Client: The target is a DUF4440 domain-containing protein: MDKASGQDVVRLEKELLTSPTRANAARLELLFHPEFTEVGRSGRLWSRKQIIAGLLSEDEWPKVATEDWNVQELSHKVVMVTYQARQGLRVSRHVSIWIRGKAGLQLRYHHATIVPDVALSR

The starting nanobody, numbered sequentially along its chain, is: QVQLVESGGGSVQAGGSLRLSCAASGSTSNLFLMGWFRQAPGKEREGVAALDPRDGSTYYADSVKGRFTVSLDNAKNTVYLQMNSLKPEDTALYYCAAAEFTPANDSRAYKYNYWGQGTQVTVSA

Here is the predicted structure of the unmutated complex.
């Protein structure tokens, strides 16, 4: 596994959580693969166009704590990254697929899943 | 747009109880979190309790587990916070907040889009 590729996708994934990048049209266009799609916490499927337009219509984003990072190079050009995110009282798990191409690494797919209640949430 | 109006704040002695209400109005069908935050003087705002109106799932800060209960009346679009065994450290301005699904708010990060004006809770020793 190429350590540089693994560190790069974690850094890019964390960058996409930041307000400067989420408000930067040129950066988003560079990072999102032309065929990018995403399934959100709701279970809805979002297109690249919907995600970019949605991000650019919003402003300041809260800090997201991330943990339990795992990176797997599935092939020379395909990197899968998984992690857990915490925002306030809610936890979610995430998977992203990054593709290595001529423009660098581009996000091909992202999926978010809500972590259901723990034993004490009742 | 969604409007949130809190009520039920007040002063109580330690060990007492209060029930906060948050009435939501407007376009509420796309909300995926409704909850309570609090801010004491000189401290950062912190999440207290939250509820997902779609499935009734509840979430609590460790500091209030076992003492506070969040609930939803779907017919009235009203979220309640039942606060029992109150302590002086529970003294704060309590805010109702809600988050709705958008393409940006559904995936990597989300934020609460709507906030009430706050209701004061004061707990004396």
């Amino acid at each position: 596994m190429d350590k540089a590729s693994g560190q790069d996708v974690v850094r890019l994934e964390k960058e996409l959580l930041t307000s400067p990048t989420r408000a930067n049209a040129a950066r988003l266009e560079l990072l999102f693969h032309p065929e990018f799609t995403e399934v959100g916490r709701s279970g809805r499927l979002w297109s690249r166009k919907q995600i970019i337009a949605g991000l650019l219509s919003e402003d300041e984003w809260p800090k997201v704590a991330t943990e339990d990072w795992n990176v797997q190079e599935l092939s020379h050009k395909v990197v899968m990254v998984t992690y857990q995110a915490r925002q306030g009282l809610r936890v979610s798990r995430h998977v992203s697929i990054w593709i290595r191409g001529k423009a660098g690494l581009q996000l091909r797919y992202h999926h978010a899943t809500i972590v259901p209640d723990v034993a004490l949430s009742r | 747009q969604v409007q949130l109006v809190e009520s039920g704040g007040g002063s109580v002695q330690a060990g007492g109880s209060l029930r906060l209400s948050c009435a939501a109005s407007g376009s509420t069908s796309n909300l995926f979190l409704m909850g309570w935050f609090r801010q004491a003087p000189g401290k950062e705002r912190e999440g207290v309790a939250a509820l997902d109106p779609r499935d009734g799932s509840t979430y609590y800060a460790d500091s209030v587990k076992g003492r506070f209960t969040v609930s939803l009346d779907n017919a009235k679009n009203t979220v309640y916070l039942q606060m029992n065994s109150l302590k002086p450290e529970d003294t704060a301005l309590y805010y109702c907040a809600a988050a709705e699904f958008t393409p940006a708010n559904d995936s990597r990060a989300y934020k609460y889009n709507y906030w009430g004006q706050g209701t004061q809770v004061t707990v004396s020793a």

Consultant: All structures and binding changes here are computational predictions, not measurements.

Client: What does F101T/A109L do in the binder's CDR3?

Consultant: It gives a better predicted binder, which becomes the reference. Ala109 only grazes the target, whereas Leu109 nestles against its Leu17, Arg22, Trp61, Val64 and Gln87. Binder position 101 trades target Ser42 for Arg44. Filling a largely hydrophobic pocket plausibly helps, though neither substitution is tested alone.

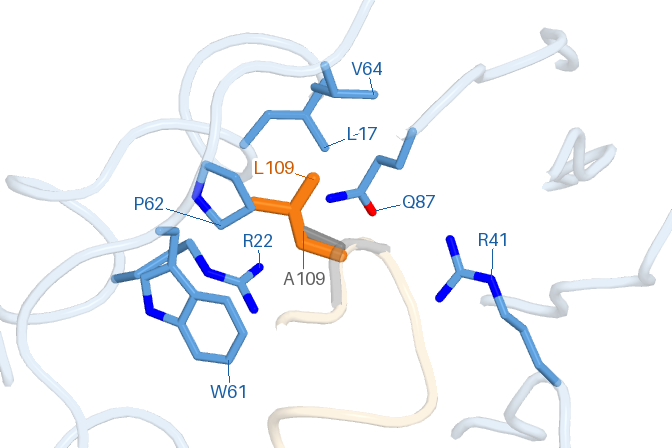
A109L, old side chain gray and new orange, with target residues in blue, including Leu17, Trp61 and Val64. Dashes in these pictures mark polar contacts in a single prediction; the text goes by what most predictions agree on, which may be fewer bonds.

Client: And L33F/L109G?

Consultant: This mutant is a far poorer predicted binder. In CDR1, Phe33 rests against target Arg90 as leucine does. Gly109 makes a backbone hydrogen bond to target Arg41 but empties the leucine's pocket, the likelier cause.

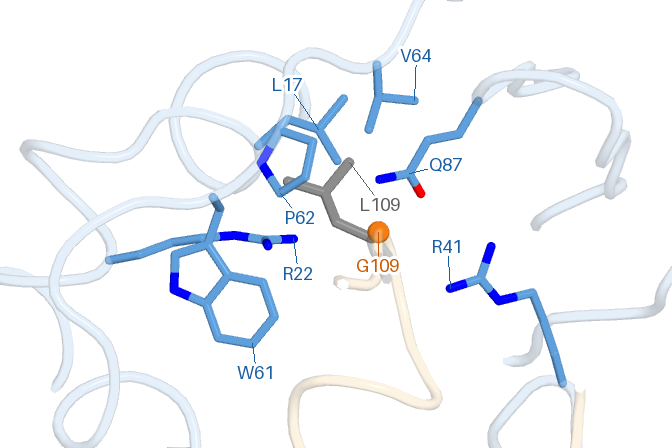
L109G beside target Leu17, Arg41, Trp61 and Val64.

Client: How does N30G/T102K fare?

Consultant: It is a poorer predicted binder. Gly30 in CDR1 loses asparagine's hydrogen bond to target Arg44, while Lys102 in CDR3, like threonine, only skims target Trp46. Binder Ala104 also loses its backbone bond to target Arg22. The missing bonds may contribute.

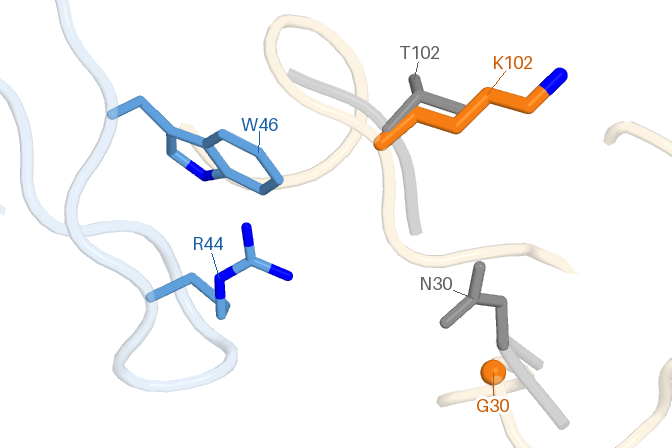
T102K and N30G with target Arg44 and Trp46.

Client: What about Y59G/N105L?

Consultant: A far poorer predicted binder results, with no reliable placement on the target. In the reference, CDR2's Tyr59 lies against target Leu89, Arg90, Ile114 and Asp117, while CDR3's Asn105 just brushes Trp61. Losing the ring or disturbing CDR3 could be responsible.

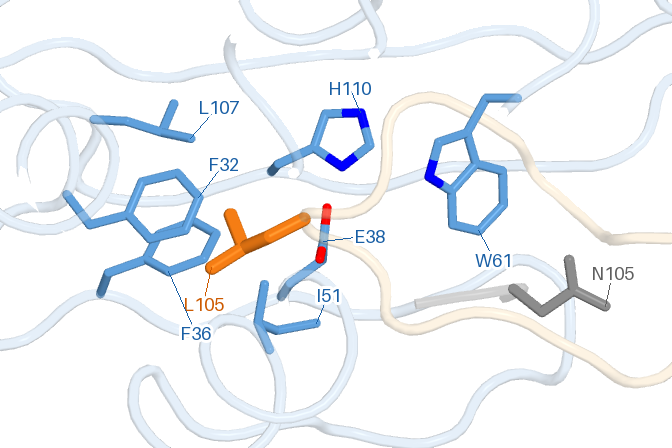
N105L laid onto the reference pose, with target Glu38, Ile51, Trp61 and His110.

Client: And R108S/L109I, both in CDR3?

Consultant: That is also a far poorer predicted binder, and its pose is uncertain. The reference's Arg108 forms salt bridges with target Glu13 and Glu38 and leans on Leu16, Leu17 and His110. Serine has neither that charge nor that reach, and isoleucine's branching may fit the Leu109 pocket less well.

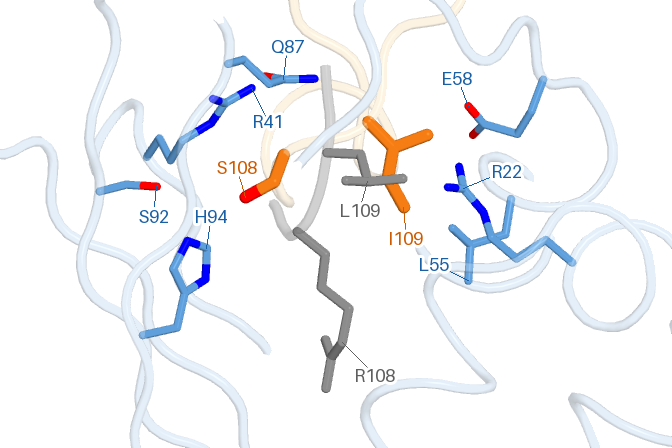
R108S and L109I with target Arg22, Arg41, Leu55 and Gln87.

Client: What happens with Y59D/S107T?

Consultant: Predicted binding is about level, so the reference stays. Binder Asp59 exchanges tyrosine's broad packing for a salt bridge to target Arg90, though it sits by the like-charged Asp117. Binder Thr107 still touches target Glu38 but lacks serine's hydrogen bond to it. Gains and losses may cancel, and the ring at 59 appears replaceable.

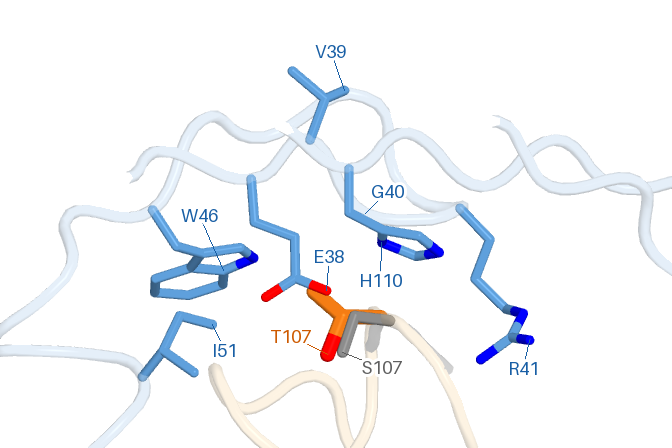
S107T near target Glu38, Arg41 and Trp46.

Client: How about D52E/D106K?

Consultant: The mutant is a far poorer predicted binder and cannot be placed with confidence. In the reference, CDR2's Asp52 hardly reaches target Arg90, but CDR3's Asp106 hydrogen-bonds to the backbone of target Arg41 and Ser42 and the side chains of Ser42 and Trp46. A long, positive lysine probably cannot sustain that network.

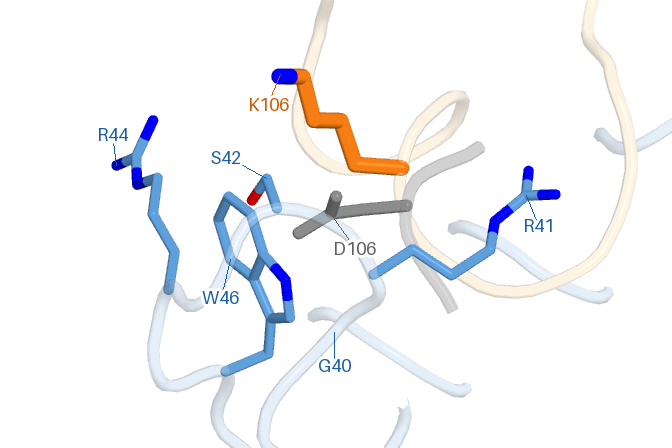
D106K with target Arg41, Ser42 and Trp46.

Client: What does R54E/L109Y give?

Consultant: A poorer predicted binder. In CDR2, Glu54 loses arginine's contact with target Ser42, along with its unfavorable closeness to Arg90. Binder Tyr109 occupies the leucine's pocket and hydrogen-bonds to target Arg22, but binder Ala104 and Arg108 lose bonds to target Arg22 and Ser96, respectively. The larger ring may unsettle its neighbors.

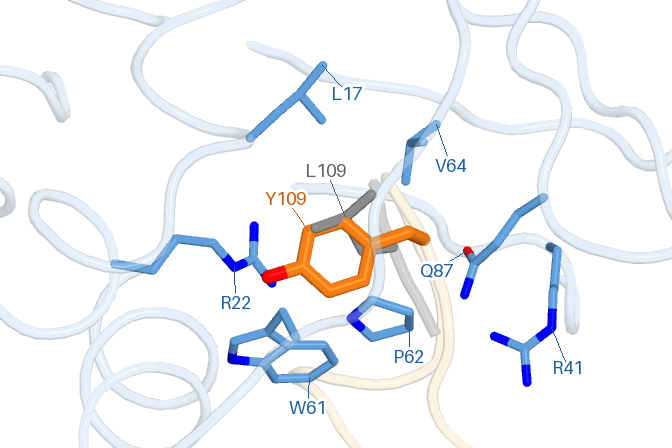
L109Y among target Leu17, Arg22, Trp61 and Pro62.

Client: And P53V/T101L?

Consultant: This is a better predicted binder and becomes the reference. Neither proline nor valine at CDR2 position 53 holds a lasting target contact. Binder Leu101 lies against target Ser42 instead of Arg44. Elsewhere, binder Asn105 gains a backbone bond to target Arg41, while Arg108 loses its salt bridge to target Glu38. These contacts do not clearly explain the gain.

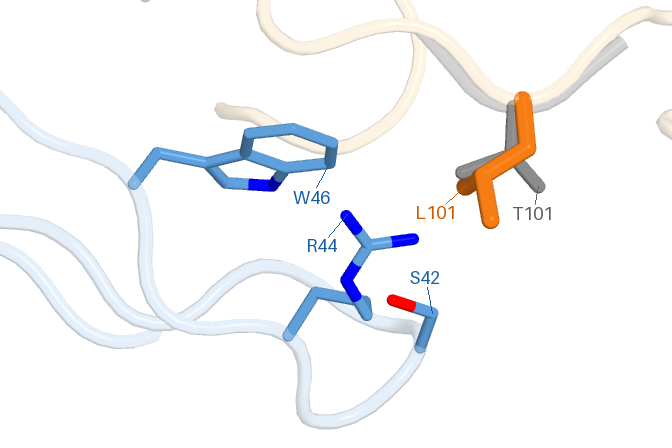
T101L beside target Ser42, Arg44 and Trp46.

Client: What about N30S/N113S?

Consultant: It is a comparable predicted binder and is not kept. Binder position 30 has no persistent contact in either this reference or the mutant, and Ser113 in CDR3 gives up only a glancing touch on target Glu58.

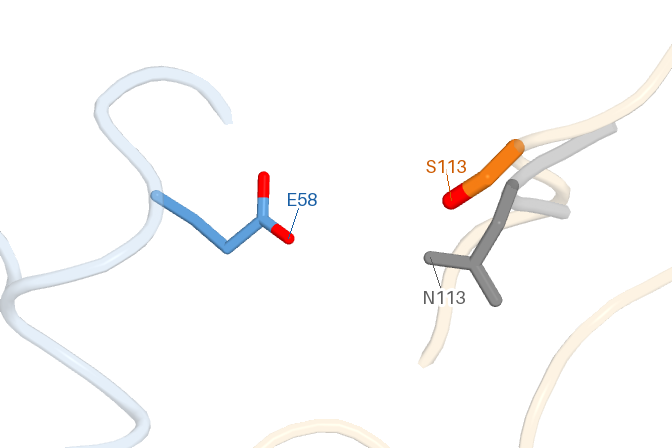
N113S with target Glu58.

Client: How does L101V/Y110D in CDR3 compare?

Consultant: It comes out a poorer predicted binder. Binder Tyr110 lies against target Arg41, Gln87 and Arg90; aspartate forms salt bridges with both arginines but gives up that packing. Binder Val101 also loosens the contact with target Ser42. Charge pairing apparently fails to repay the combined losses.

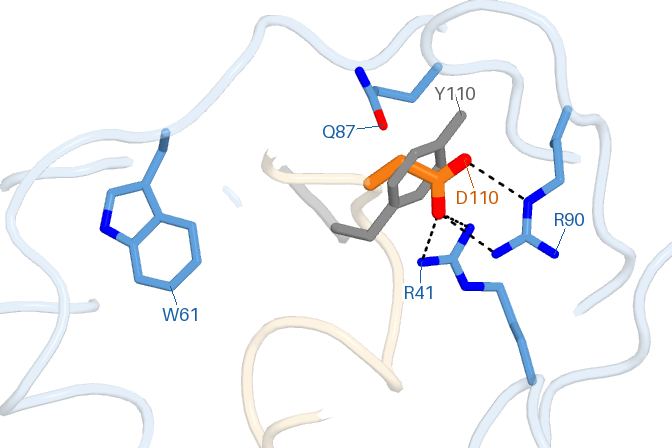
Y110D near target Arg41, Gln87 and Arg90.

Client: And F32Y/E100I?

Consultant: Predicted binding is essentially unchanged, and the reference stands. CDR1 position 32 only grazes target Arg90 with either ring, and CDR3 position 100 has no stable contact as glutamate or isoleucine, which may explain the tolerance.

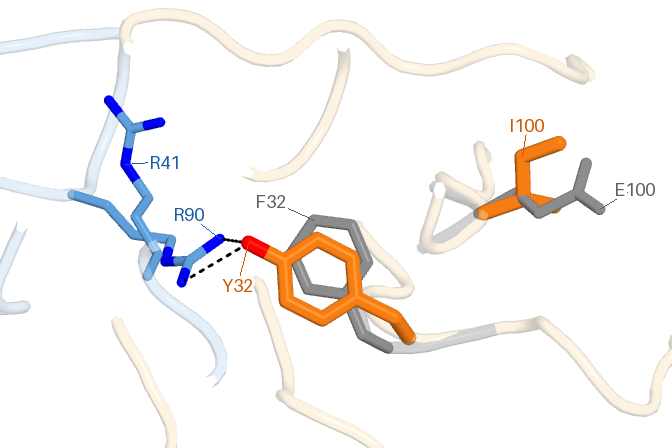
F32Y and E100I with target Arg41 and Arg90.

Client: What does L101D/T102S do?

Consultant: It yields a similar predicted binder, so neither substitution is retained. Binder Asp101 swaps packing against target Ser42 for a salt bridge to Arg44, perhaps an even trade. Binder Ser102, like threonine, scarcely meets target Trp46.

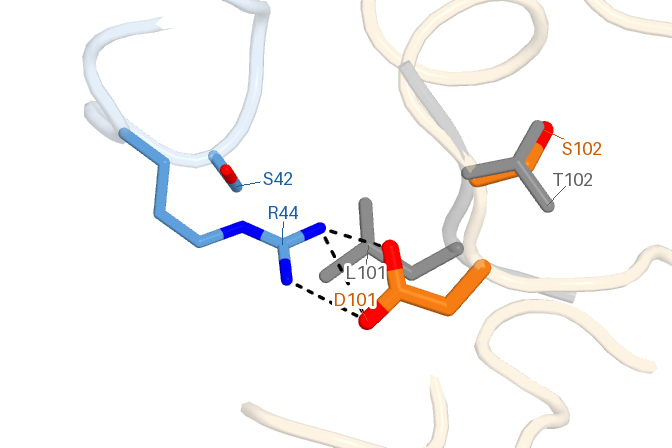
L101D and T102S beside target Ser42 and Arg44.

Client: How about R54K/S107E?

Consultant: The mutant is a better predicted binder and takes over as the reference. Binder Glu107 replaces serine's hydrogen bonds to target Glu38 and Arg41 with a salt bridge to Arg22 and packing against Ile51, despite Glu38's nearby negative charge. Binder Lys54 leaves target Ser42 and the like-charged Arg90. The new bridge, the relieved repulsion or both may help.

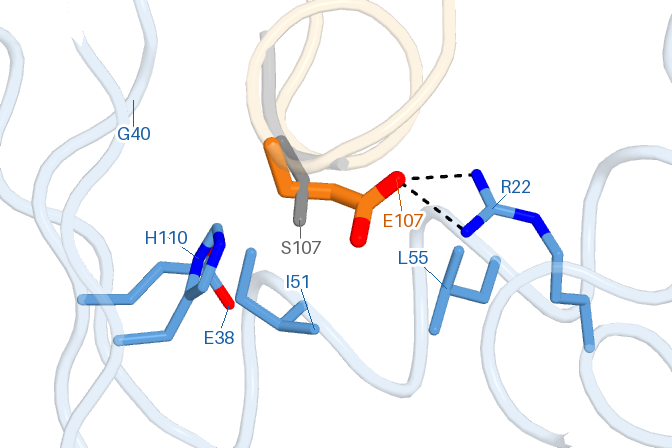
S107E with target Arg22, Glu38 and Ile51.

Client: And A50W/R108Q?

Consultant: It is a far poorer predicted binder, without a dependable pose. Neutral glutamine cannot reproduce binder Arg108's salt bridge to target Glu13. In CDR2, Ala50 only brushes target Leu89, and tryptophan might crowd that spot, so either substitution could be responsible.

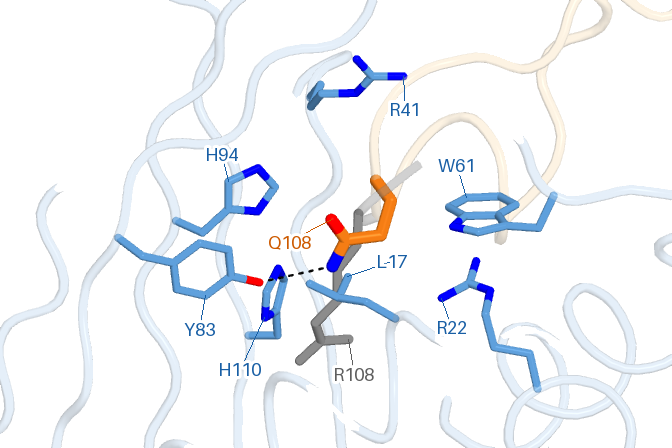
R108Q with target Leu17, Tyr83, His94 and His110.

Client: Which design is best overall?

Consultant: The one carrying P53V/R54K/F101L/S107E/A109L, a far better predicted binder than the start, with a confidently modelled interface: QVQLVESGGGSVQAGGSLRLSCAASGSTSNLFLMGWFRQAPGKEREGVAALDVKDGSTYYADSVKGRFTVSLDNAKNTVYLQMNSLKPEDTALYYCAAAELTPANDERLYKYNYWGQGTQVTVSA

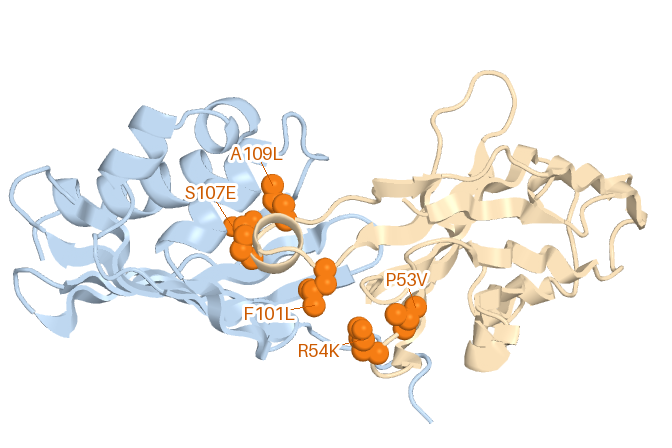
The final complex, target pale blue and binder pale orange, with side chains that differ from the start as orange spheres.

Client: What does this target want from a binder?

Consultant: The predictions favor an interface carried by CDR3, though paired substitutions make each preference an inference. They favor Asp106 for hydrogen bonding around target Ser42, Glu107 facing target Arg22, and Arg108 reaching target Glu13. Leucine suits position 109, in the pocket by target Leu17, Trp61 and Val64, and an aromatic side chain suits 110, against target Arg41 and Arg90.

Binder Pro103, Ala104 and Lys111 add packing, with Lys111 also pairing with target Glu58, but none is varied. Binder positions 32, 100, 101 and 113 allow some latitude, and 59 accepts tyrosine or aspartate. The predictions argue against reversing the charge at 106, neutralizing 108, emptying or overfilling the pocket at 109, and trading the ring at 110 for a small acid.